Scientist: The target is a gammaproteobacterial protein containing a class 1 helix-hairpin-helix DNA-binding motif, and the binder is a nanobody.

The target sequence, possibly a single domain, is: MAGTVKKRAKVKNTSSLETIEGVGPKRRQMLLKYMGGLQGLRNASVEEIAKVPGISQGLAEKIFWSLKH

The starting nanobody is: EVQLVESGGGLVQPGGSLRLSCAASGRTSSINAMAWYRQAPGKGRELVAGITGSGFLHYADSVKGRFTISRDNAKNTLYLQMNSLRPEDTAVYYCAAYVYRRAGGRRFVRVGVDYWGQGTLVTVSS

Here is the predicted structure of the unmutated complex.
Amino acid sequence: MAGTVKKRAKVKNTSSLETIEGVGPKRRQMLLKYMGGLQGLRNASVEEIAKVPGISQGLAEKIFWSLKH
Amino acid sequence: EVQLVESGGGLVQPGGSLRLSCAASGRTSSINAMAWYRQAPGKGRELVAGITGSGFLHYADSVKGRFTISRDNAKNTLYLQMNSLRPEDTAVYYCAAYVYRRAGGRRFVRVGVDYWGQGTLVTVSS
Repeated sequence: MAGTVKKRAKVKNTSSLETIEGVGPKRRQMLLKYMGGLQGLRNASVEEIAKVPGISQGLAEKIFWSLKH
Repeated sequence: EVQLVESGGGLVQPGGSLRLSCAASGRTSSINAMAWYRQAPGKGRELVAGITGSGFLHYADSVKGRFTISRDNAKNTLYLQMNSLRPEDTAVYYCAAYVYRRAGGRRFVRVGVDYWGQGTLVTVSS
């Protein structure tokens, strides 16, 4: 991990979520709220993502895979 | 605990095909999704293709149309059919599994993949 200073730990880079097809500002906000931030979302199962209000099963599948490295 | 064992790698000429297999054993009912990753020499590991329990398929843009992921649930085996192979597909291919969390269970923090196989080498060369 090429970490200098605490930039990554402090950055709430939620704009990258909006590059996911079908995820706009409202859905981004709900995802982060329900999952407890970006790290929670990155570790969530498809089923957990699909329980977020406004997130369909199909969109949850897309979100899940888009957040994998 | 889940164990993953890959097979099917080898040397193939550009334009050729290979089929990779990944046998899953152990607590396979806990598997939420499975995937193939690959790692070329000197590079990071990248997602190639994934399949969820619902059957939803995901492919990296670089392999879309050439690779096909599938799963035989009766055999607990994940497959990757690789067609029209190119030298840039040369890599160690890893099987990966994601397991779902249990309700009321302990929190184990894992970033991304929960279980990895040992990998199988694919070399595409003239």

Where does it sit?

Colleague: On a helix bearing the target's Glu61, Phe64, Trp65 and Lys68. Binder residues from all three CDR loops and the framework surround Trp65. Nanobody numbering here simply runs along the chain. Every structure and binding outcome we discuss is computed, not measured.

Scientist: Take N32Q+R101N. The binder's Asn32, in CDR1, grazes target Ser45, Val46 and Phe64, while Arg101 in CDR3 has no lasting contact. Do these swaps weaken binding?

Colleague: No, predicted binding is stronger, and this becomes the working design. Gln32 rests against target Phe64, and Asn101 makes no steady contact. Glutamine's extra reach may explain the gain, though neither swap is isolated.

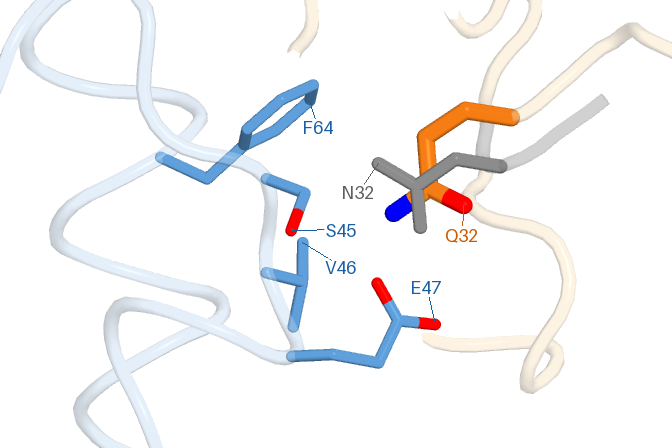
N32Q, with the old side chain gray, the new one orange, and target Ser45, Val46, Glu47 and Phe64 blue. The close-ups each come from a single predicted structure, whose polar contacts are dashed; some don't hold up in repeat predictions, and the text doesn't count them.

Scientist: The binder's Ala33 lies against target Phe64 and Trp65, and its Arg110 in CDR3 has a backbone hydrogen bond with Lys68. Which way, if any, would A33P+R110Y move binding?

Colleague: Downward, by prediction. Pro33 keeps both aromatic neighbors, but Tyr110 only brushes target Asn43. The binder's Thr52 and Val109 lose Phe64, and Val109 loses its backbone bond to Asn43. Either swap might shift how the loops sit.

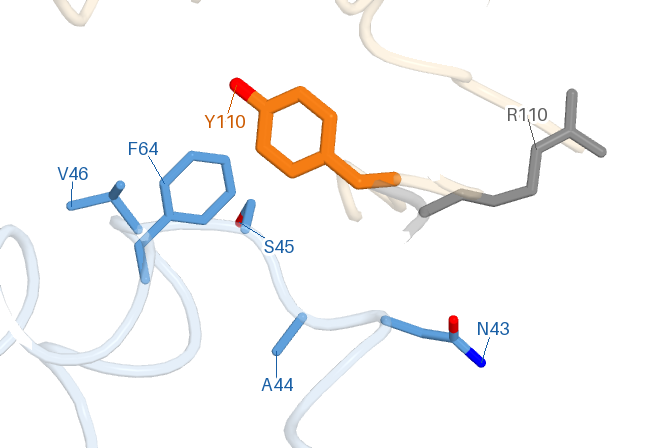
R110Y near target Asn43, Ser45 and Phe64.

Scientist: In CDR2, Gly50 skims target Trp65 and Ser54 hydrogen-bonds to target Glu61. Is it correct that G50E+S54R outperforms the working design?

Colleague: Incorrect; it is predicted to underperform badly, with no reliable placement on the target. Glutamate may crowd Trp65, or arginine may be too long to replace serine's bond.

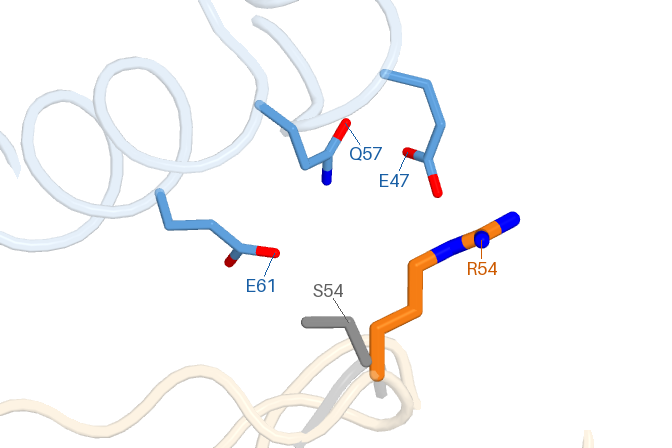
S54R overlaid on the earlier pose, with target Glu47, Gln57 and Glu61.

Scientist: The binder's Gln32 touches target Phe64. Its Val109 meets Ser45 and Phe64 and bonds backbone to backbone with Asn43. Does Q32A+V109T make a weaker binder?

Colleague: Yes, far weaker in the model, and no dependable pose emerges. Threonine is shaped like valine but would bring a hydroxyl to a greasy contact. That is a plausible cost, although this pair alone cannot separate it from shortening Gln32.

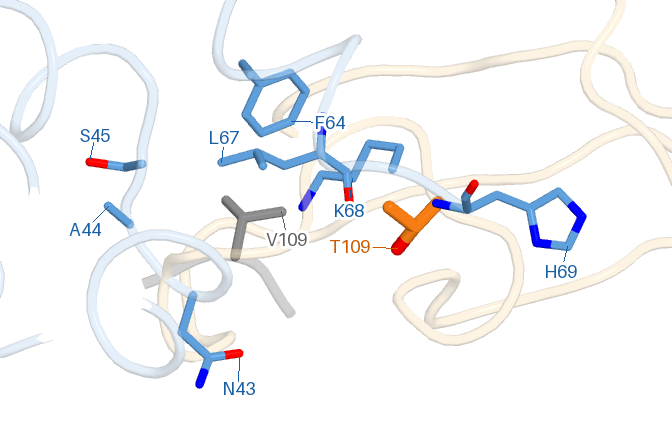
V109T overlaid on the earlier pose, with target Asn43, Ser45, Phe64 and Lys68.

Scientist: Q32A+F108L pairs the same Gln32 swap with one at CDR3's Phe108, which leans on target Asn43. In what direction, if any, does binding move?

Colleague: Upward, as computed, making this the working design. Ala32 has no steady contact, and Leu108 grazes target Asn43 and Glu48. New backbone hydrogen bonds join binder Val109 to Lys68 and binder Val111 to Asn43, so CDR3 may settle better. Since Ala32 is tolerated here, V109T looks the likelier problem in the previous variant.

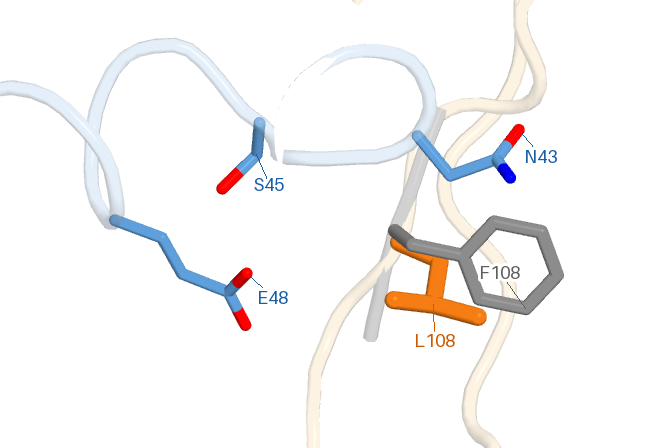
F108L beside target Asn43, Ser45 and Glu48.

Scientist: Tyr98 in CDR3 presses on target Trp65 and Lys68, while Val109 engages target Asn43, Ser45, Phe64 and Lys68. Would Y98E+V109L outperform the working design?

Colleague: No, it is expected to fall far short, and its position is unresolved. Glutamate removes an aromatic surface beside Trp65, and leucine may not fit valine's space. Either could be responsible.

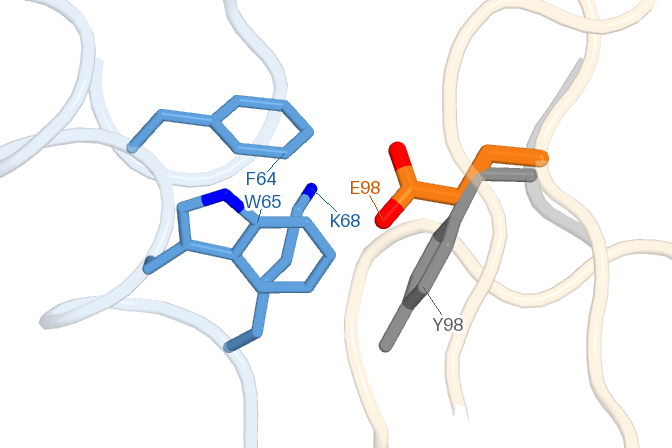
Y98E overlaid on the earlier pose, with target Phe64, Trp65 and Lys68.

Scientist: Y98W+N101Y changes that same tyrosine and the binder's Asn101, which has no regular partner. Is binding weaker?

Colleague: No, predicted binding is about unchanged, so the working design stays. Trp98 keeps target Trp65 and Lys68, and Tyr101 brushes Asn43. Binder Leu108 gains packing with Asn43, while Val111 loses it with Lys68. Another large aromatic apparently serves at 98.

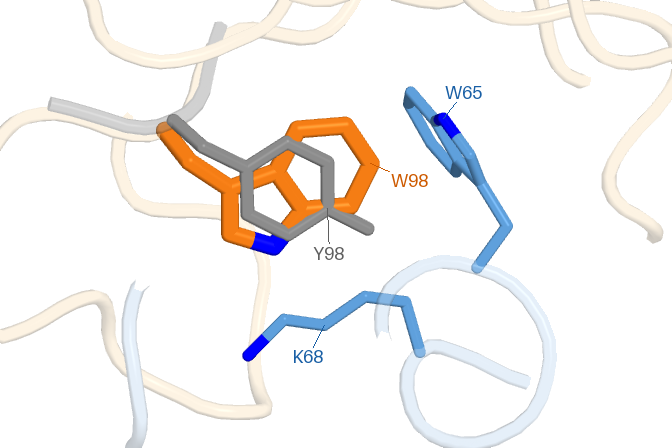
Y98W with target Trp65 and Lys68.

Scientist: His58 in CDR2 touches target Trp65. Tyr100 in CDR3 lies on target Ser45 and Glu47 and hydrogen-bonds to the latter. Where would H58L+Y100Q take binding?

Colleague: Sharply downward in the prediction, without a trustworthy pose. Both swaps remove rings from the interface, so lost packing is a reasonable guess, but their shares are unknown.

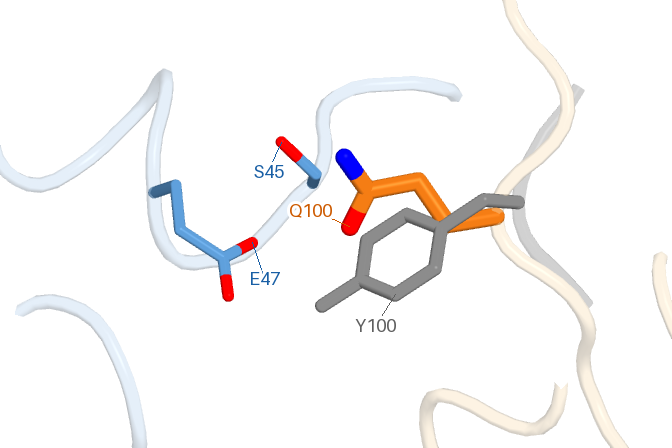
Y100Q overlaid on the earlier pose, with target Ser45 and Glu47.

Scientist: The binder's Thr52 hydrogen-bonds to target Glu61 and nestles against it, Phe64 and Trp65. Its Gly50 just reaches Trp65. Is it fair to say G50I+T52F beats the working design?

Colleague: No, it is modelled as far worse, with no convincing docking. Both swaps add bulk beside Trp65, where there is probably little room even for hydrophobic groups.

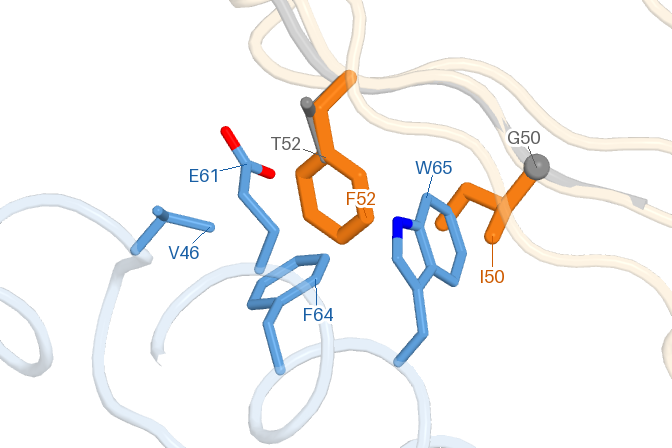
G50I+T52F overlaid on the earlier pose, with target Val46, Glu61, Phe64 and Trp65.

Scientist: Consider A33P+R107P+L108F+R110Y. Binder Ala33 contacts target Phe64 and Trp65, and Leu108 skims Asn43 and Glu48. Binder Arg107 and Arg110 have backbone bonds with Glu48 and Lys68, respectively. Does this variant bind more weakly?

Colleague: Yes, much more weakly by prediction, and its placement is uncertain. Proline restricts the backbone and lacks an amide hydrogen, which could disturb either loop. The variant also includes the earlier unfavorable A33P+R110Y, so no single swap takes the blame.

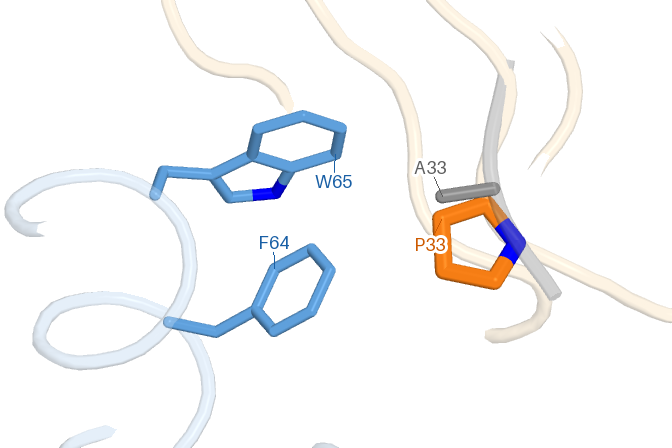
A33P beside target Phe64 and Trp65.

Scientist: Ala35 in CDR1 touches target Trp65, and the binder's Tyr98 covers Trp65 and Lys68. Which way, if any, does A35I+Y98V shift binding?

Colleague: Far downward, as modelled. Ile35 still meets Trp65, but Val98 loses it and hardly reaches Lys68. Binder Val111 also comes off Lys68. Valine seems too short to replace the ring, though isoleucine's bulk may contribute.

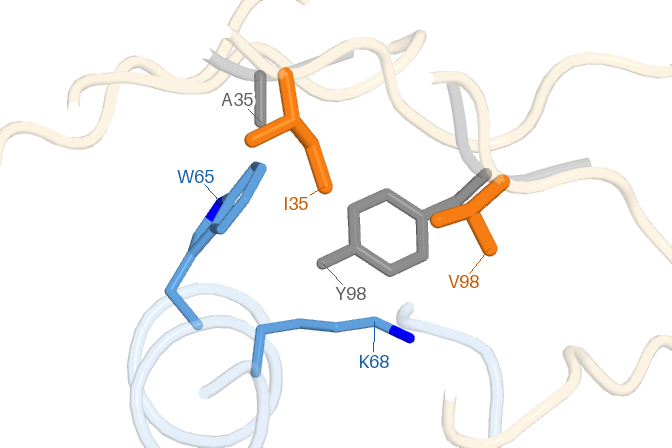
A35I+Y98V with target Trp65 and Lys68.

Scientist: The binder's Arg107 has its backbone bond with target Glu48, and Leu108 lightly touches Asn43 and Glu48. Does R107L+L108Y outperform the working design?

Colleague: No, predicted performance is on par, and it isn't kept. Leu107 has a backbone bond with target Ser45 instead, Tyr108 grazes Asn43, Ser45 and Glu48, and binder Arg106 gains a salt bridge to Glu48. The contacts seem to be rearranged without net benefit.

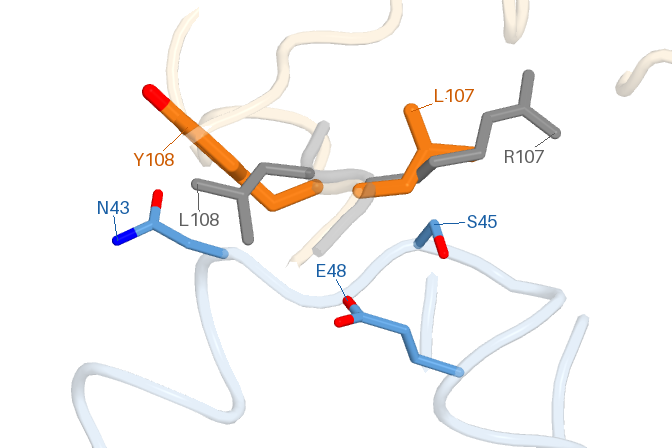
R107L+L108Y with target Asn43, Ser45 and Glu48.

Scientist: In S29F+Y98W+R107L+G112E, Ser29 in CDR1 and Gly112 in CDR3 start without steady contacts. Tyr98 starts against target Trp65 and Lys68, and Arg107 bonded to target Glu48. Is the result a weaker binder?

Colleague: No, a stronger one by prediction, and all four swaps enter the working design. Trp98 keeps both partners. Leu107 pairs backbones with target Ser45, has backbone bonds with Ser45 and Glu48, and rests on Glu47. Phe29 and Glu112 make no lasting contact, and binder Val111 loses its packing on Lys68. Leu107's anchoring may help, but R107L and Y98W each appeared in a neutral variant, so the credit is unclear.

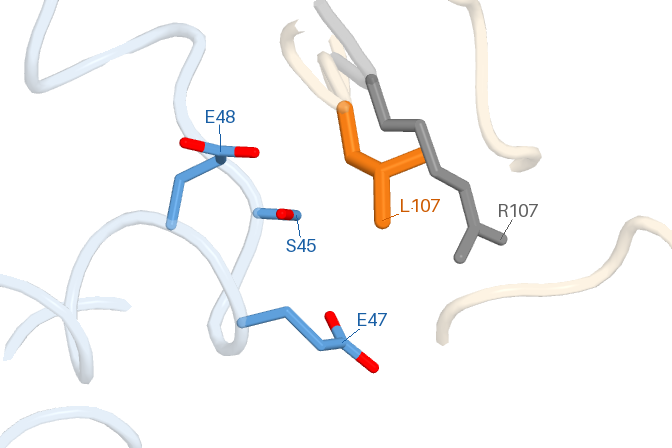
R107L with target Ser45, Glu47 and Glu48.

Scientist: Phe56 in CDR2 lies across target Glu61, Lys62 and Trp65. Binder Ala33 meets Phe64 and Trp65, Gly50 skims Trp65, and Tyr100 holds Ser45 and Glu47. How would A33R+G50A+F56I+Y100K move binding, if at all?

Colleague: Steeply downward in the model, leaving no credible pose. Positive charges might seem suited to the target's glutamates, but arginine probably crowds the aromatic patch, and two contacting rings disappear. The causes can't be separated.

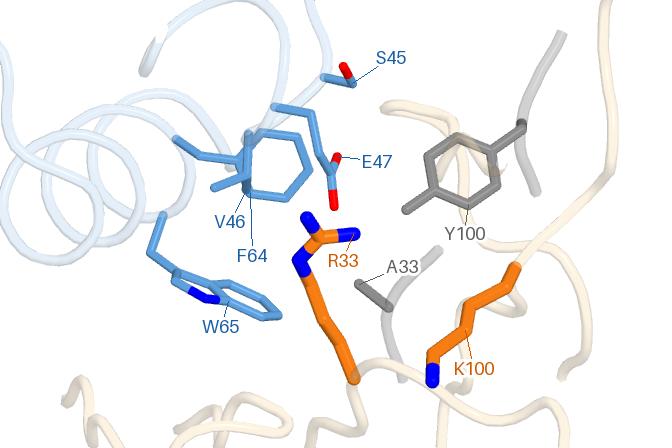
A33R+Y100K with target Ser45, Glu47, Phe64 and Trp65.

Scientist: F56R+W98Q replaces that same Phe56 and the binder's Trp98, which lies on target Trp65 and Lys68. Is it correct that this outperforms the working design?

Colleague: Incorrect; computed binding is far poorer, with no settled arrangement. Trp65 would lose two aromatic neighbors, and flexible polar chains probably cover it poorly.

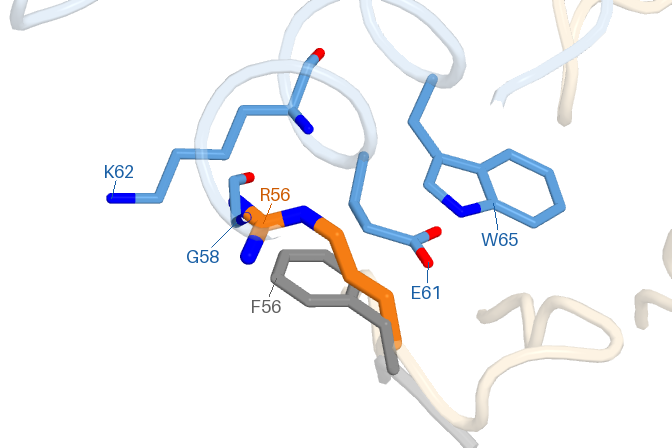
F56R overlaid on the earlier pose, with target Gly58, Glu61, Lys62 and Trp65.

Scientist: With binder Gly50 at the edge of target Trp65, and Tyr100 touching Ser45 and bonded to Glu47, does G50P+Y100F weaken binding?

Colleague: Yes, greatly, according to the prediction, which gives no reliable pose. Phenylalanine lacks the hydroxyl that likely bonds to Glu47, and proline may distort the strand at 50. Every Gly50 replacement so far fares badly, though always alongside other swaps.

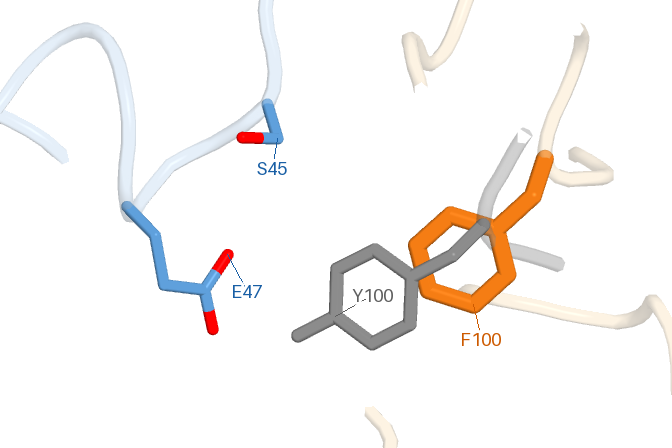
Y100F beside target Ser45 and Glu47.

Scientist: In CDR3, Arg106 rests on target Glu48 and Val111 on target Arg42. In what direction, if any, would R106K+V111D move binding?

Colleague: Neither; predicted binding stays about level, and the working design stands. Lys106 keeps Glu48 and hydrogen-bonds to the backbone of target Tyr34. Asp111 keeps Arg42 and adds a backbone bond with Asn43, while binder Phe56 loses Lys62. These positions appear tolerant, and extra hydrogen bonds need not bring a gain.

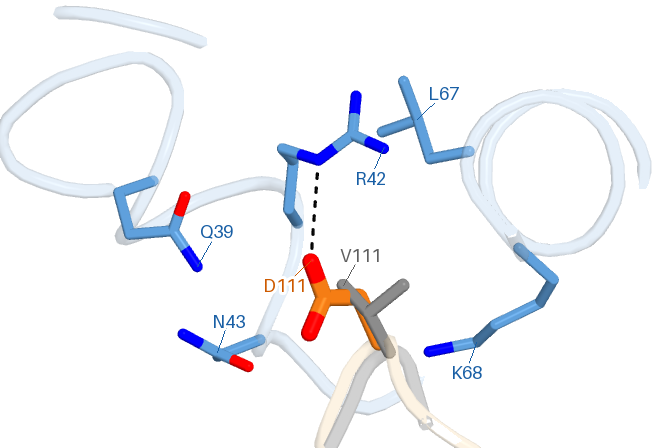
V111D near target Gln39, Arg42, Asn43 and Lys68.

Scientist: Ile51 in CDR2 has only a glancing contact with target Trp65, and the binder's Tyr100 still holds Ser45 and Glu47. Does I51T+Y100N do better than the working design?

Colleague: No, it is predicted to do worse. Thr51 grazes Trp65 as before, but Asn100 has no steady contact. Losing tyrosine's packing and hydrogen bond is the likelier cause, though an effect of Thr51 on the fold remains possible.

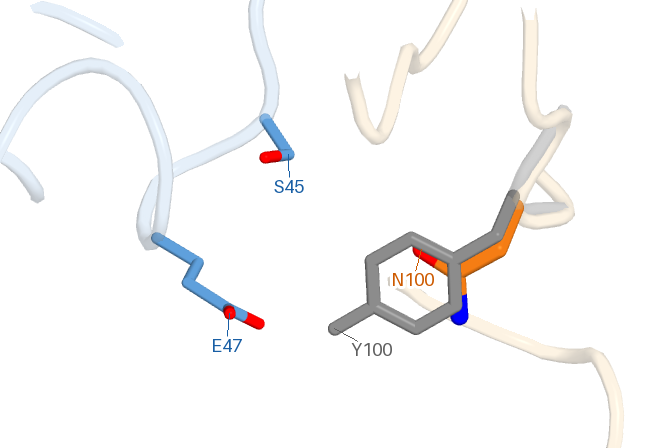
Y100N with target Ser45 and Glu47.

Scientist: The binder's Arg110 has a backbone bond with target Lys68, and Val111 sits against target Arg42. Does R110Y+V111P make a weaker binder?

Colleague: No, expected binding is essentially unchanged, and the swaps aren't adopted. Tyr110 keeps the bond and, along with binder Leu108, packs against target Asn43. Pro111 touches target Arg42 and His69. A backbone bond can evidently survive a new side chain, which casts some suspicion on A33P in the earlier variants containing R110Y.

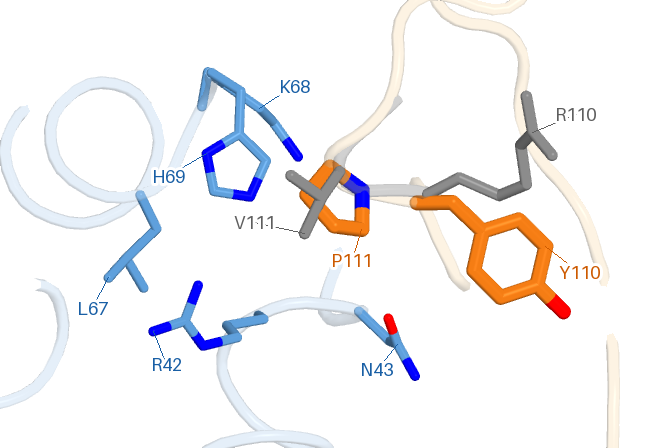
R110Y+V111P with target Arg42, Asn43, Lys68 and His69.

Scientist: Which design is best overall?

Colleague: The one carrying S29F+N32A+Y98W+R101N+R107L+F108L+G112E relative to the start. It is predicted to bind far better than the starting nanobody, with a confidently modelled interface.

Its sequence is: EVQLVESGGGLVQPGGSLRLSCAASGRTFSIAAMAWYRQAPGKGRELVAGITGSGFLHYADSVKGRFTISRDNAKNTLYLQMNSLRPEDTAVYYCAAWVYNRAGGRLLVRVEVDYWGQGTLVTVSS

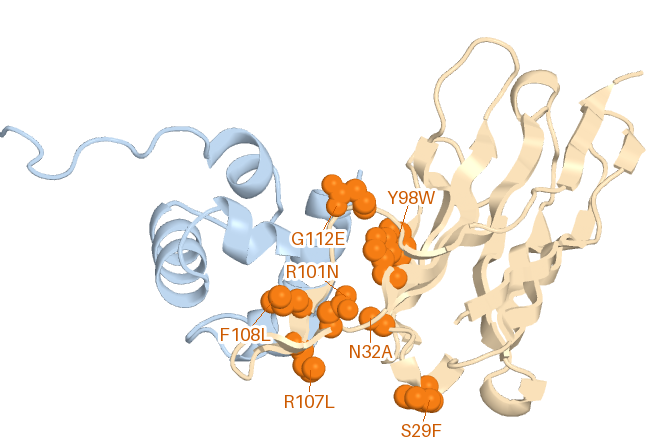
The final complex, with the target pale blue, the binder pale orange and the side chains that differ from the start as orange spheres.

Scientist: So what does this target want from a binder?

Colleague: The predictions favor a close fit around the target's Phe64 and Trp65. On the binder, that means small residues at Ala33, Ala35 and Gly50, hydrophobic Leu47, rings at Phe56 and His58, and tyrosine or tryptophan at 98. The short hydroxyl side chains of Thr52 and Ser54 suit target Glu61.

They also favor a CDR3 held by backbone bonds to target Asn43, Ser45, Glu48 and Lys68, with binder Tyr100 reaching Glu47 and a compact, nonpolar Val109 against Phe64. Leucines serve at binder positions 107 and 108, though these, like 106, 110 and 111, accept some variety.

The predictions disfavor bulk, charge or proline at the small positions around Trp65, removing the binder's contacting rings, and replacing Tyr100 or Val109. Because the swaps always come in groups, each of these preferences remains an inference.